Scientist: This site on a Bacillales nucleotidase mixes acidic side chains with aromatic rings and prolines. How does a minibinder cover the greasy patches while satisfying the charges beside them?

The target sequence is MIKRRFGIDIDGTVTCPSTFIPYLNKSFQKNLTLDDITDYDLVPFLNTTEEKLNEWMQQYEPIIYSEAPLANGALEVINSWKDEYELYYISARGRHLYEITEKWFQQQGVHYHHIELIGSHNKIEAVKKYGIDIFFEDKYDNACDIAEQCMIPVILFDTPYNRGPIPKNVIRVYNWNEAKQQVEKLLTTTS

The starting binder is MFGYFNLKESREELERQLAYWLRYGMENEGQTKEEVVERMRKFFKGKKSEKVQEILERLLEEALQ

The two are predicted to dock like this:
């Protein structure tokens, strides 16, 4: 039997969606919480320019990724899958961050079969290339886009920045235990 | 990546979202095109940088032609 293949976003999915907030608050002298960030575009929330945000990201991205906390339940659920499924982490992180990213997985003890840093939010080609059966995401437009263009189920982890309307094959969950339950439902009804 | 700004990617995302919102609203909820455009305008109000907001308004106007 060919193992099913899971596509898993890293930032905001495996890592805590609040990961950037303490760094942003310190650097931009803000007091933001995750609830304040109701869209993926940070420029208005920080009252900054696009150029300043991008310069800041380039400077801080390596340390933020190396220190990122896990999303609650991610370690236990993901590692319970290590022998049943192939785990492909498909991420918009730049390819130059591969060593930092792989070290982070090793330090946290999160199992992986493949890490693909594609440097783009457009994950469609990777989903098709690797034959991904279920995708896990926190970014609204990626979840909708993958679900519609690749015609696979997408598990969407609820955050304040992803609460637009979703297609029926995008399944909103609130934690990794719910994600596990939905995966079991999806795979027992199709086998 | 959470946090990076990229104008081309922002435009492409809005184009895909507009197409999705139109299909969802018109095919699944019986909304007119004008109703979908106004709903999308309200949803994103104050949530995008000025450059991205200008792109959104252009896309919404083009959809109504």
């Amino acid at each position: 039997m060919i193992k099913r293949r899971f596509g898993i976003d890293i930032d905001g999915t495996v890592t805590c969606p609040s990961t950037f907030i303490p760094y942003l608050n310190k650097s931009f002298q803000k007091n933001l919480t995750l609830d304040d960030i109701t869209d993926y575009d940070l420029v208005p929330f920080l009252n900054t320019t696009e150029e300043k945000l991008n310069e800041w990201m380039q400077q801080y991205e390596p340390i933020i990724y190396s220190e990122a906390p896990l999303a609650n339940g991610a370690l236990e659920v993901i590692n319970s899958w290590k022998d049943e499924y192939e785990l492909y982490y498909i991420s918009a992180r730049g390819r130059h961050l591969y060593e930092i990213t792989e070290k982070w997985f090793q330090q946290q003890g999160v199992h992986y079969h493949h890490i693909e840093l594609i440097g783009s939010h457009n994950k469609i080609e990777a989903v098709k290339k690797y034959g991904i059966d279920i995708f896990f995401e926190d970014k609204y437009d990626n979840a909708c886009d993958i679900a519609e263009q690749c015609m696979i189920p997408v598990i969407l982890f609820d955050t304040p920045y992803n609460r637009g309307p979703i297609p029926k094959n995008v399944i909103r969950v609130y934690n990794w235990n719910e994600a596990k339950q939905q995966v079991e439902k999806l795979l027992t009804t199709t086998s | 990546m959470f946090g990076y700004f990229n104008l081309k990617e922002s435009r492409e995302e809005l184009e895909r979202q507009l197409a999705y919102w139109l299909r969802y609203g018109m095919e699944n909820e019986g909304q007119t095109k004008e109703e979908v455009v106004e709903r999308m305008r309200k949803f994103f109000k104050g949530k995008k940088s000025e450059k991205v907001q200008e792109i959104l308004e252009r896309l919404l106007e083009e959809a109504l032609q």

Colleague: We can compare mutations, bearing in mind that every structure, gain, loss and tie here is a computational estimate, not a measurement.

Scientist: Take Phe5Lys. Binder Phe5, in the opening loop, lies against target Glu50, and its backbone hydrogen-bonds to target Asn54. Is that a predicted improvement or a regression?

Colleague: A large regression, with no reliable binding arrangement. A charge may be unwelcome here, though the contacts don't show why. The starting design remains the running best.

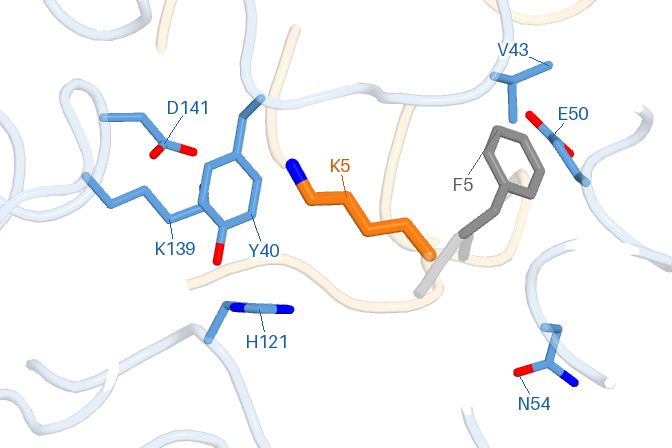
Phe5Lys near target Glu50 and Asn54, with the old side chain gray, the new one orange and target residues blue. Dashes in these pictures mark polar contacts in a single prediction; the text follows the consensus of the predictions, so the two can differ.

Scientist: Binder Phe2 nestles among target Phe20, Ile37, Tyr40, Leu42 and Tyr161. Is predicted binding better after Phe2Leu, or not?

Colleague: It's much worse, and the binder finds no convincing placement. Leucine is hydrophobic too, but probably cannot fill the space a ring does.

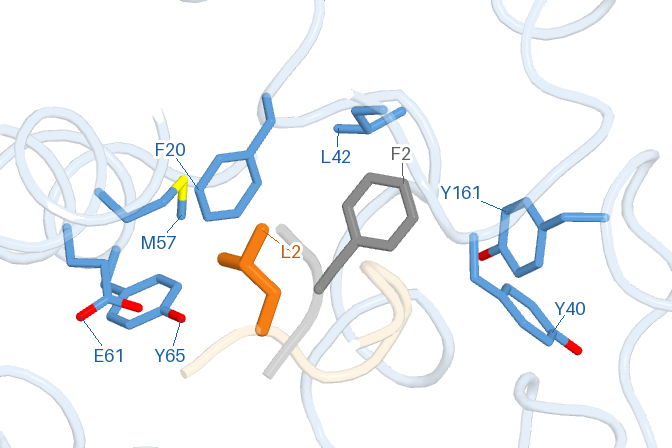
Phe2Leu among target Phe20, Tyr40, Leu42 and Tyr161.

Scientist: On the first helix, binder Glu13 forms a salt bridge with target Lys139 but also presses against target Asp141. Is Glu13Tyr harmful or helpful in the model?

Colleague: Helpful, apparently, so it becomes the running best. Tyrosine rests against Asp141, and removing the repulsion between two acids plausibly outweighs the lost bridge. The binder also shifts, and its Gly3 gains backbone hydrogen bonds to target Tyr40 and Leu42.

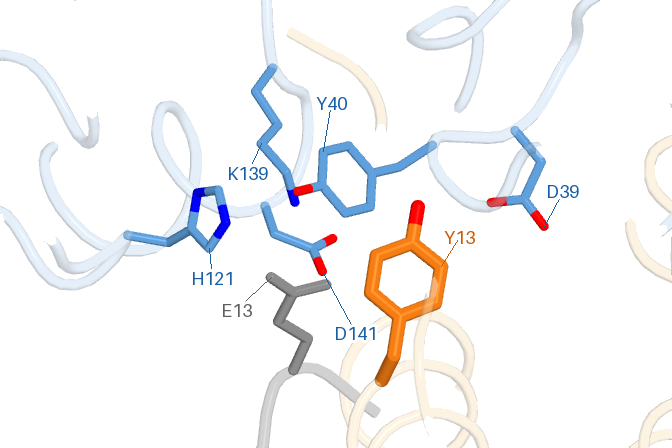
Glu13Tyr near target Lys139 and Asp141.

Scientist: Binder Phe43, on the second helix, now contacts target Thr38 and Tyr161. Does Phe43Leu tend to improve or spoil computed binding?

Colleague: It spoils it badly, leaving no trustworthy complex. A flat ring may suit Tyr161 better than a branched chain does.

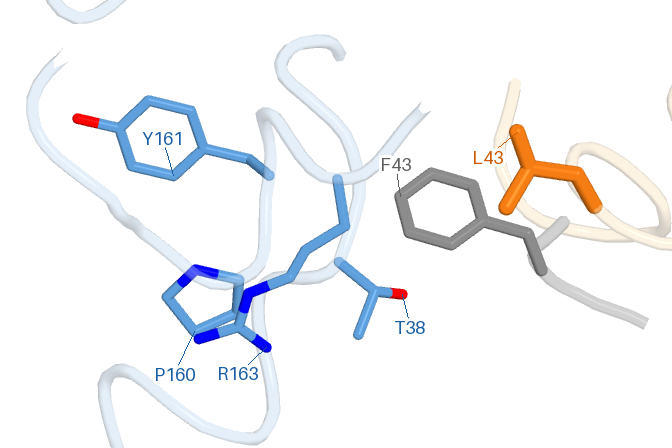
Phe43Leu beside target Thr38 and Tyr161.

Scientist: Consider Phe2Val/Phe5Pro/Arg16Gly/Phe44Ala. Binder Phe2 occupies its hydrophobic cluster, Phe5 touches target Tyr40, Arg16 pairs with target Asp141 and Asp145, and Phe44 grazes target Thr38 and Asp39. A predicted improvement or a regression?

Colleague: A severe regression, without a dependable fit. Shrinking Phe2 is suspect, given the leucine result, but this trial cannot separate the mutations.

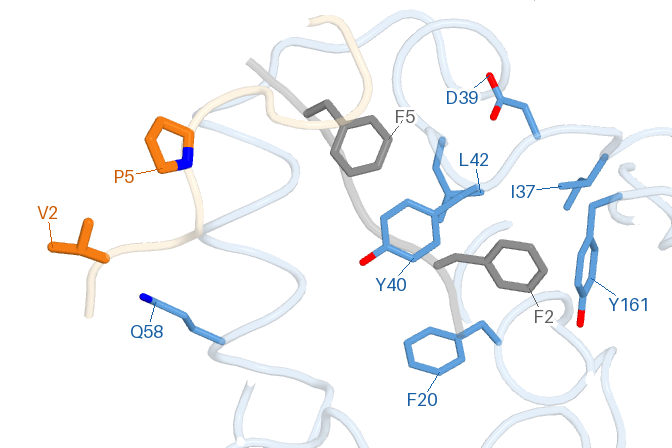
Phe2Val/Phe5Pro laid onto the earlier pose, near target Ile37, Tyr40 and Leu42.

Scientist: What about Gly3Ala/Arg16Lys/Tyr24Glu/Glu29Leu? Binder Gly3 and Arg16 make the bonds just described. Binder Tyr24 covers target Cys144, Pro165, Ile166 and Pro167 and hydrogen-bonds to target Glu148, while binder Glu29 touches Pro165. Is binding expected to be better?

Colleague: No, far worse, and the placement becomes uncertain. An acid beside Glu148 could be repelled, although any of these mutations might contribute.

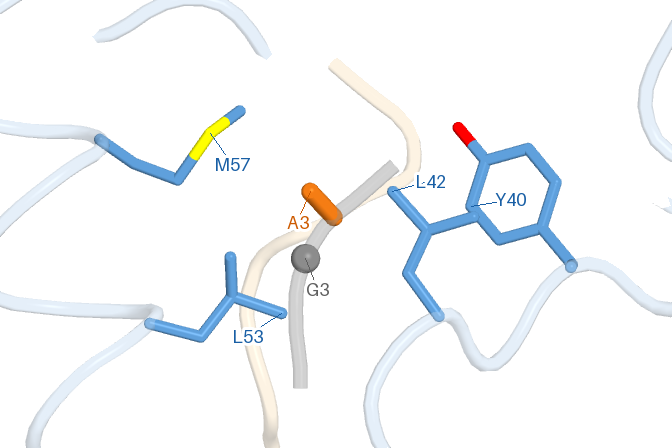
Gly3Ala beside target Tyr40 and Leu42.

Scientist: Then Met1Leu/Arg16His/Gln17Asp/Tyr24Leu. Binder Met1 touches target Asp11, and Gln17 lies on target Tyr140 and hydrogen-bonds to target Asp141. Binder Arg16 and Tyr24 sit as before. Harmful or helpful, by prediction?

Colleague: Very harmful. The binder moves, its Leu1 reaching target Phe20 and Met57. Its His16 and Asp17 make no lasting contact, and its Leu24 keeps only target Pro165, Ile166 and Pro167. Losing polar partners for the target's acids is a plausible shared cause.

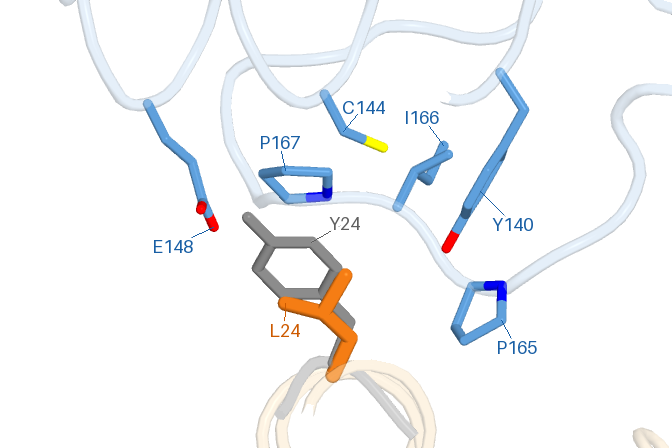
Tyr24Leu near target Glu148, Pro165, Ile166 and Pro167.

Scientist: In Leu7Ile/Arg16Glu/Tyr20Leu/Lys47Ile, binder Leu7 has no regular partner and Arg16 bridges the two aspartates. Binder Tyr20 touches target Tyr140 and Cys144 and hydrogen-bonds to target Asp145, and binder Lys47 meets target Phe45. Does this improve or spoil modelled binding?

Colleague: It spoils it greatly, and no clear arrangement emerges. Glutamate facing aspartates looks unfavorable, but its effect isn't isolated.

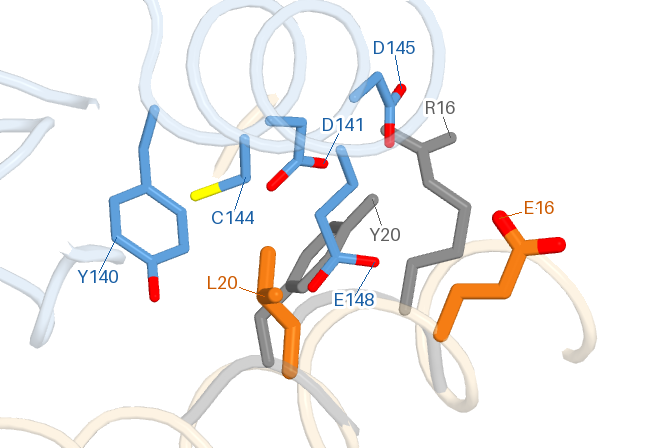
Arg16Glu/Tyr20Leu laid onto the earlier pose, near target Tyr140, Asp141 and Asp145.

Scientist: Binder Lys48, in a loop, forms a salt bridge with target Asp39. Is Lys48Tyr a predicted improvement or a regression?

Colleague: A steep regression, with no credible docking. The bridge is necessarily lost, but the bulky ring could also be the trouble.

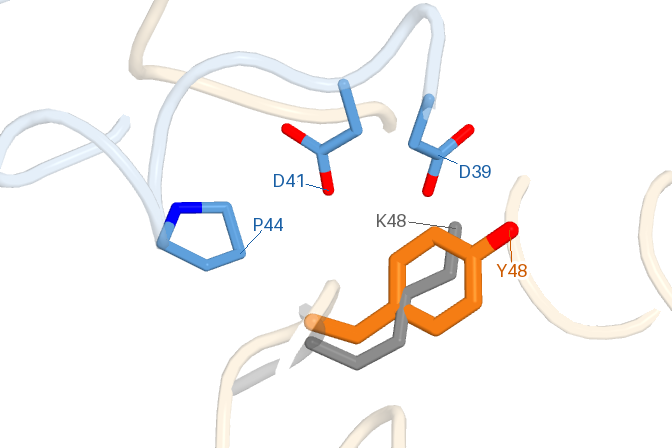
Lys48Tyr laid onto the earlier pose, near target Asp39 and Pro44.

Scientist: Take Tyr24Met alone, where the binder's ring spans the target's prolines, Cys144 and Glu148. Is computed binding better, or not?

Colleague: Not. It's far worse. Methionine keeps target Pro165, Ile166 and Pro167 but loses Cys144 and Glu148, as leucine did. Binder Tyr20 picks up Glu148 without rescuing the design. Position 24 seems to need tyrosine's reach and hydroxyl as well as its greasy surface.

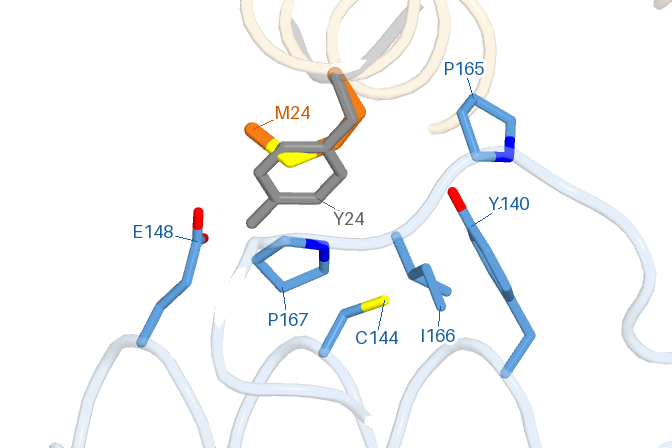
Tyr24Met near target Cys144, Glu148, Pro165 and Pro167.

Scientist: Tyr20Lys replaces the binder ring that contacts target Tyr140, Cys144 and Asp145. Is it expected to harm or help?

Colleague: To help, giving a new running best. Lysine still lies along Tyr140 and adds a salt bridge to target Asp141, so it probably serves both the ring and the acidic patch. The gain comes even though binder Gly3 loses its backbone bonds.

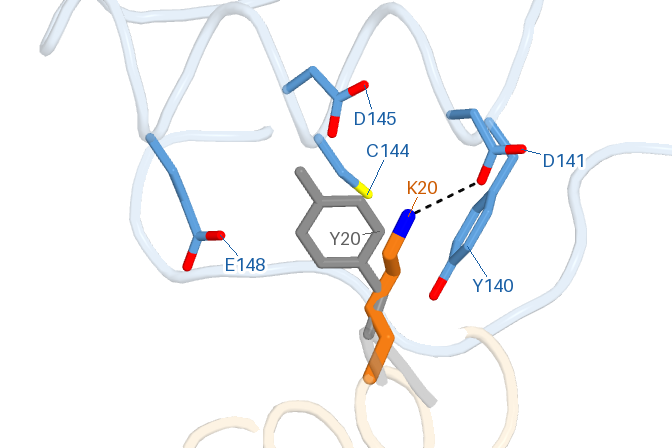
Tyr20Lys near target Tyr140, Asp141 and Asp145.

Scientist: Binder Phe5 leans on target Tyr40. Does Phe5Tyr improve or spoil predicted binding?

Colleague: It seems to do neither, so it isn't kept. The tyrosine only brushes target Asp41, suggesting that the Tyr40 contact matters little here.

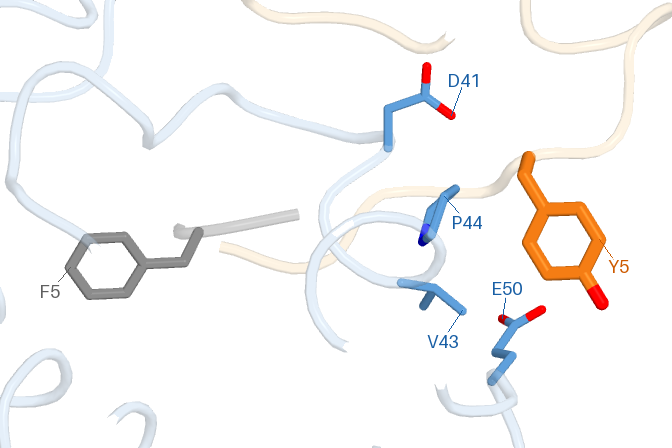
Phe5Tyr near target Asp41 and Val43, with the old binder laid onto the new pose.

Scientist: Now Phe5Tyr/Glu29Tyr/Gln31Met/Lys48Leu. Binder Phe5 touches target Tyr40, and Lys48 pairs with target Asp39. Binder Glu29 contacts target Pro165 and hydrogen-bonds to the target's Ile166 backbone, while binder Gln31 skims Pro165. An improvement or a regression in the model?

Colleague: An improvement, and all four mutations enter the running best. Binder Tyr5 and Leu48 lie against target Tyr40, Tyr29 rests on target Pro165, and Met31 has no stable contact. Binder Tyr13 also gains contact with Tyr40 and a hydrogen bond to Asp39. Better burial of Tyr40 may explain it, though no single mutation can be credited. Evidently the Lys48 bridge is dispensable in this combination.

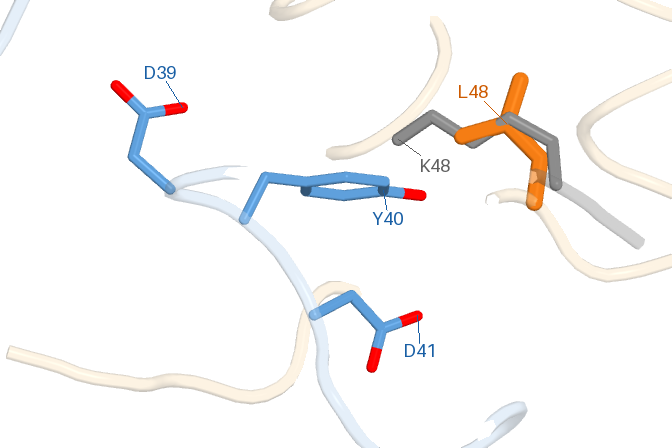
Lys48Leu beside target Asp39 and Tyr40.

Scientist: In Asn28Thr/Gly46Leu/Lys47Leu/Val52Tyr, binder Asn28 hydrogen-bonds to the target's Ile166 backbone and touches target Lys168. Binder Lys47 meets target Thr38, while Gly46 and Val52 graze target Phe45 and Tyr40, respectively. Is predicted binding better?

Colleague: No, much worse, with no settled position for the binder. Losing the asparagine's bond or stiffening the loop at glycine could be responsible, but we can't tell.

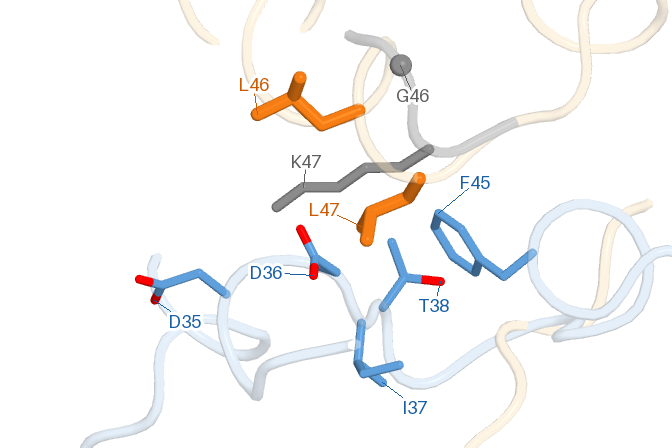
Gly46Leu/Lys47Leu laid onto the earlier pose, near target Thr38 and Phe45.

Scientist: Binder Tyr5 rests on target Tyr40. Is Tyr5Pro computed to be harmful or helpful?

Colleague: Neither, apparently, and tyrosine stays. Proline makes no persistent contact, so a ring that reaches the target seems optional here. The earlier lysine may have suffered from its charge or from the different starting pose.

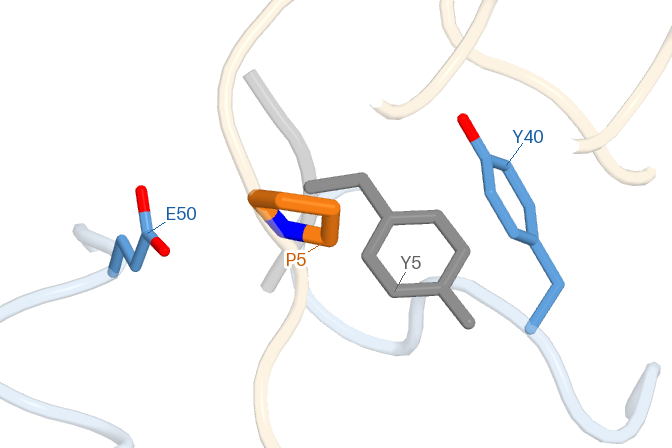
Tyr5Pro near target Tyr40 and Glu50.

Scientist: Binder Phe43 sits against target Tyr161. Does Phe43His tend to improve or spoil modelled binding?

Colleague: It does neither, and phenylalanine stays. Histidine preserves the Tyr161 contact. Set beside the leucine result, that suggests a flat ring matters more than hydrophobicity.

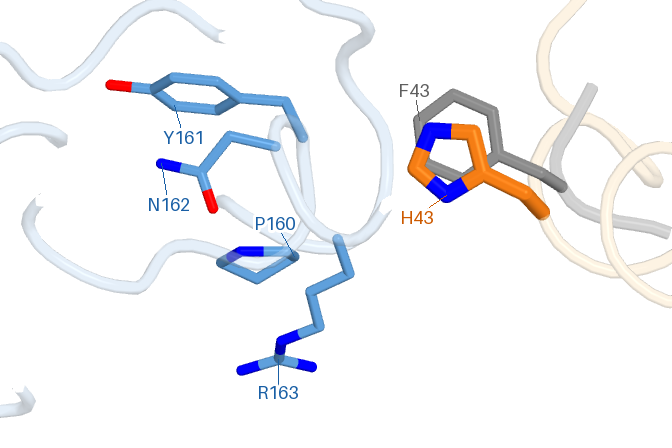
Phe43His beside target Tyr161 and Arg163.

Scientist: Which design comes out best overall?

Colleague: The one carrying Phe5Tyr/Glu13Tyr/Tyr20Lys/Glu29Tyr/Gln31Met/Lys48Leu. It is predicted to bind far better than the start, with a confidently modelled interface.

Its sequence is MFGYYNLKESREYLERQLAKWLRYGMENYGMTKEEVVERMRKFFKGKLSEKVQEILERLLEEALQ

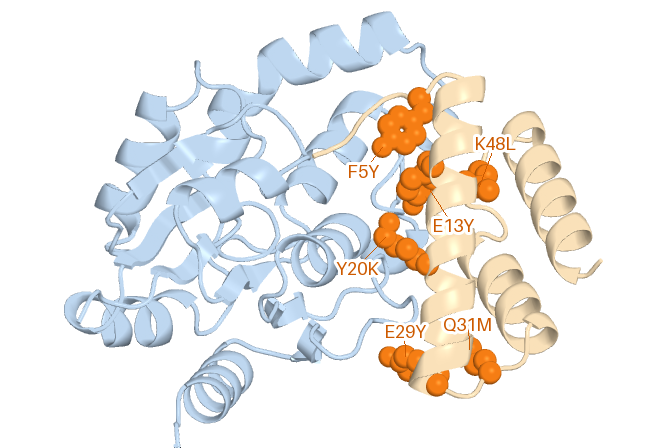
The final complex, with the target pale blue, the binder pale orange and the side chains that differ from the start as orange spheres.

Scientist: So what does this target want from a binder?

Colleague: The predictions favor rings at three binder positions: Phe2 against target Phe20, Leu24 and Leu42; Tyr24 across the prolines and Glu148; and phenylalanine or histidine at 43 against target Tyr161. For the acidic patch, they favor binder Lys20, which finally bridges both Asp141 and Asp145, and neutral tyrosine over glutamate at 13. Binder Gln17, Arg23 and Asn28 supply polar contacts, and Leu48 and Tyr29 cover target Tyr40 and Pro165, though none was tested alone. Binder position 5 accepts phenylalanine, tyrosine or proline.

The predictions argue against aliphatic replacements for those three rings, acids facing the target's aspartates, lysine at 5 and tyrosine at 48.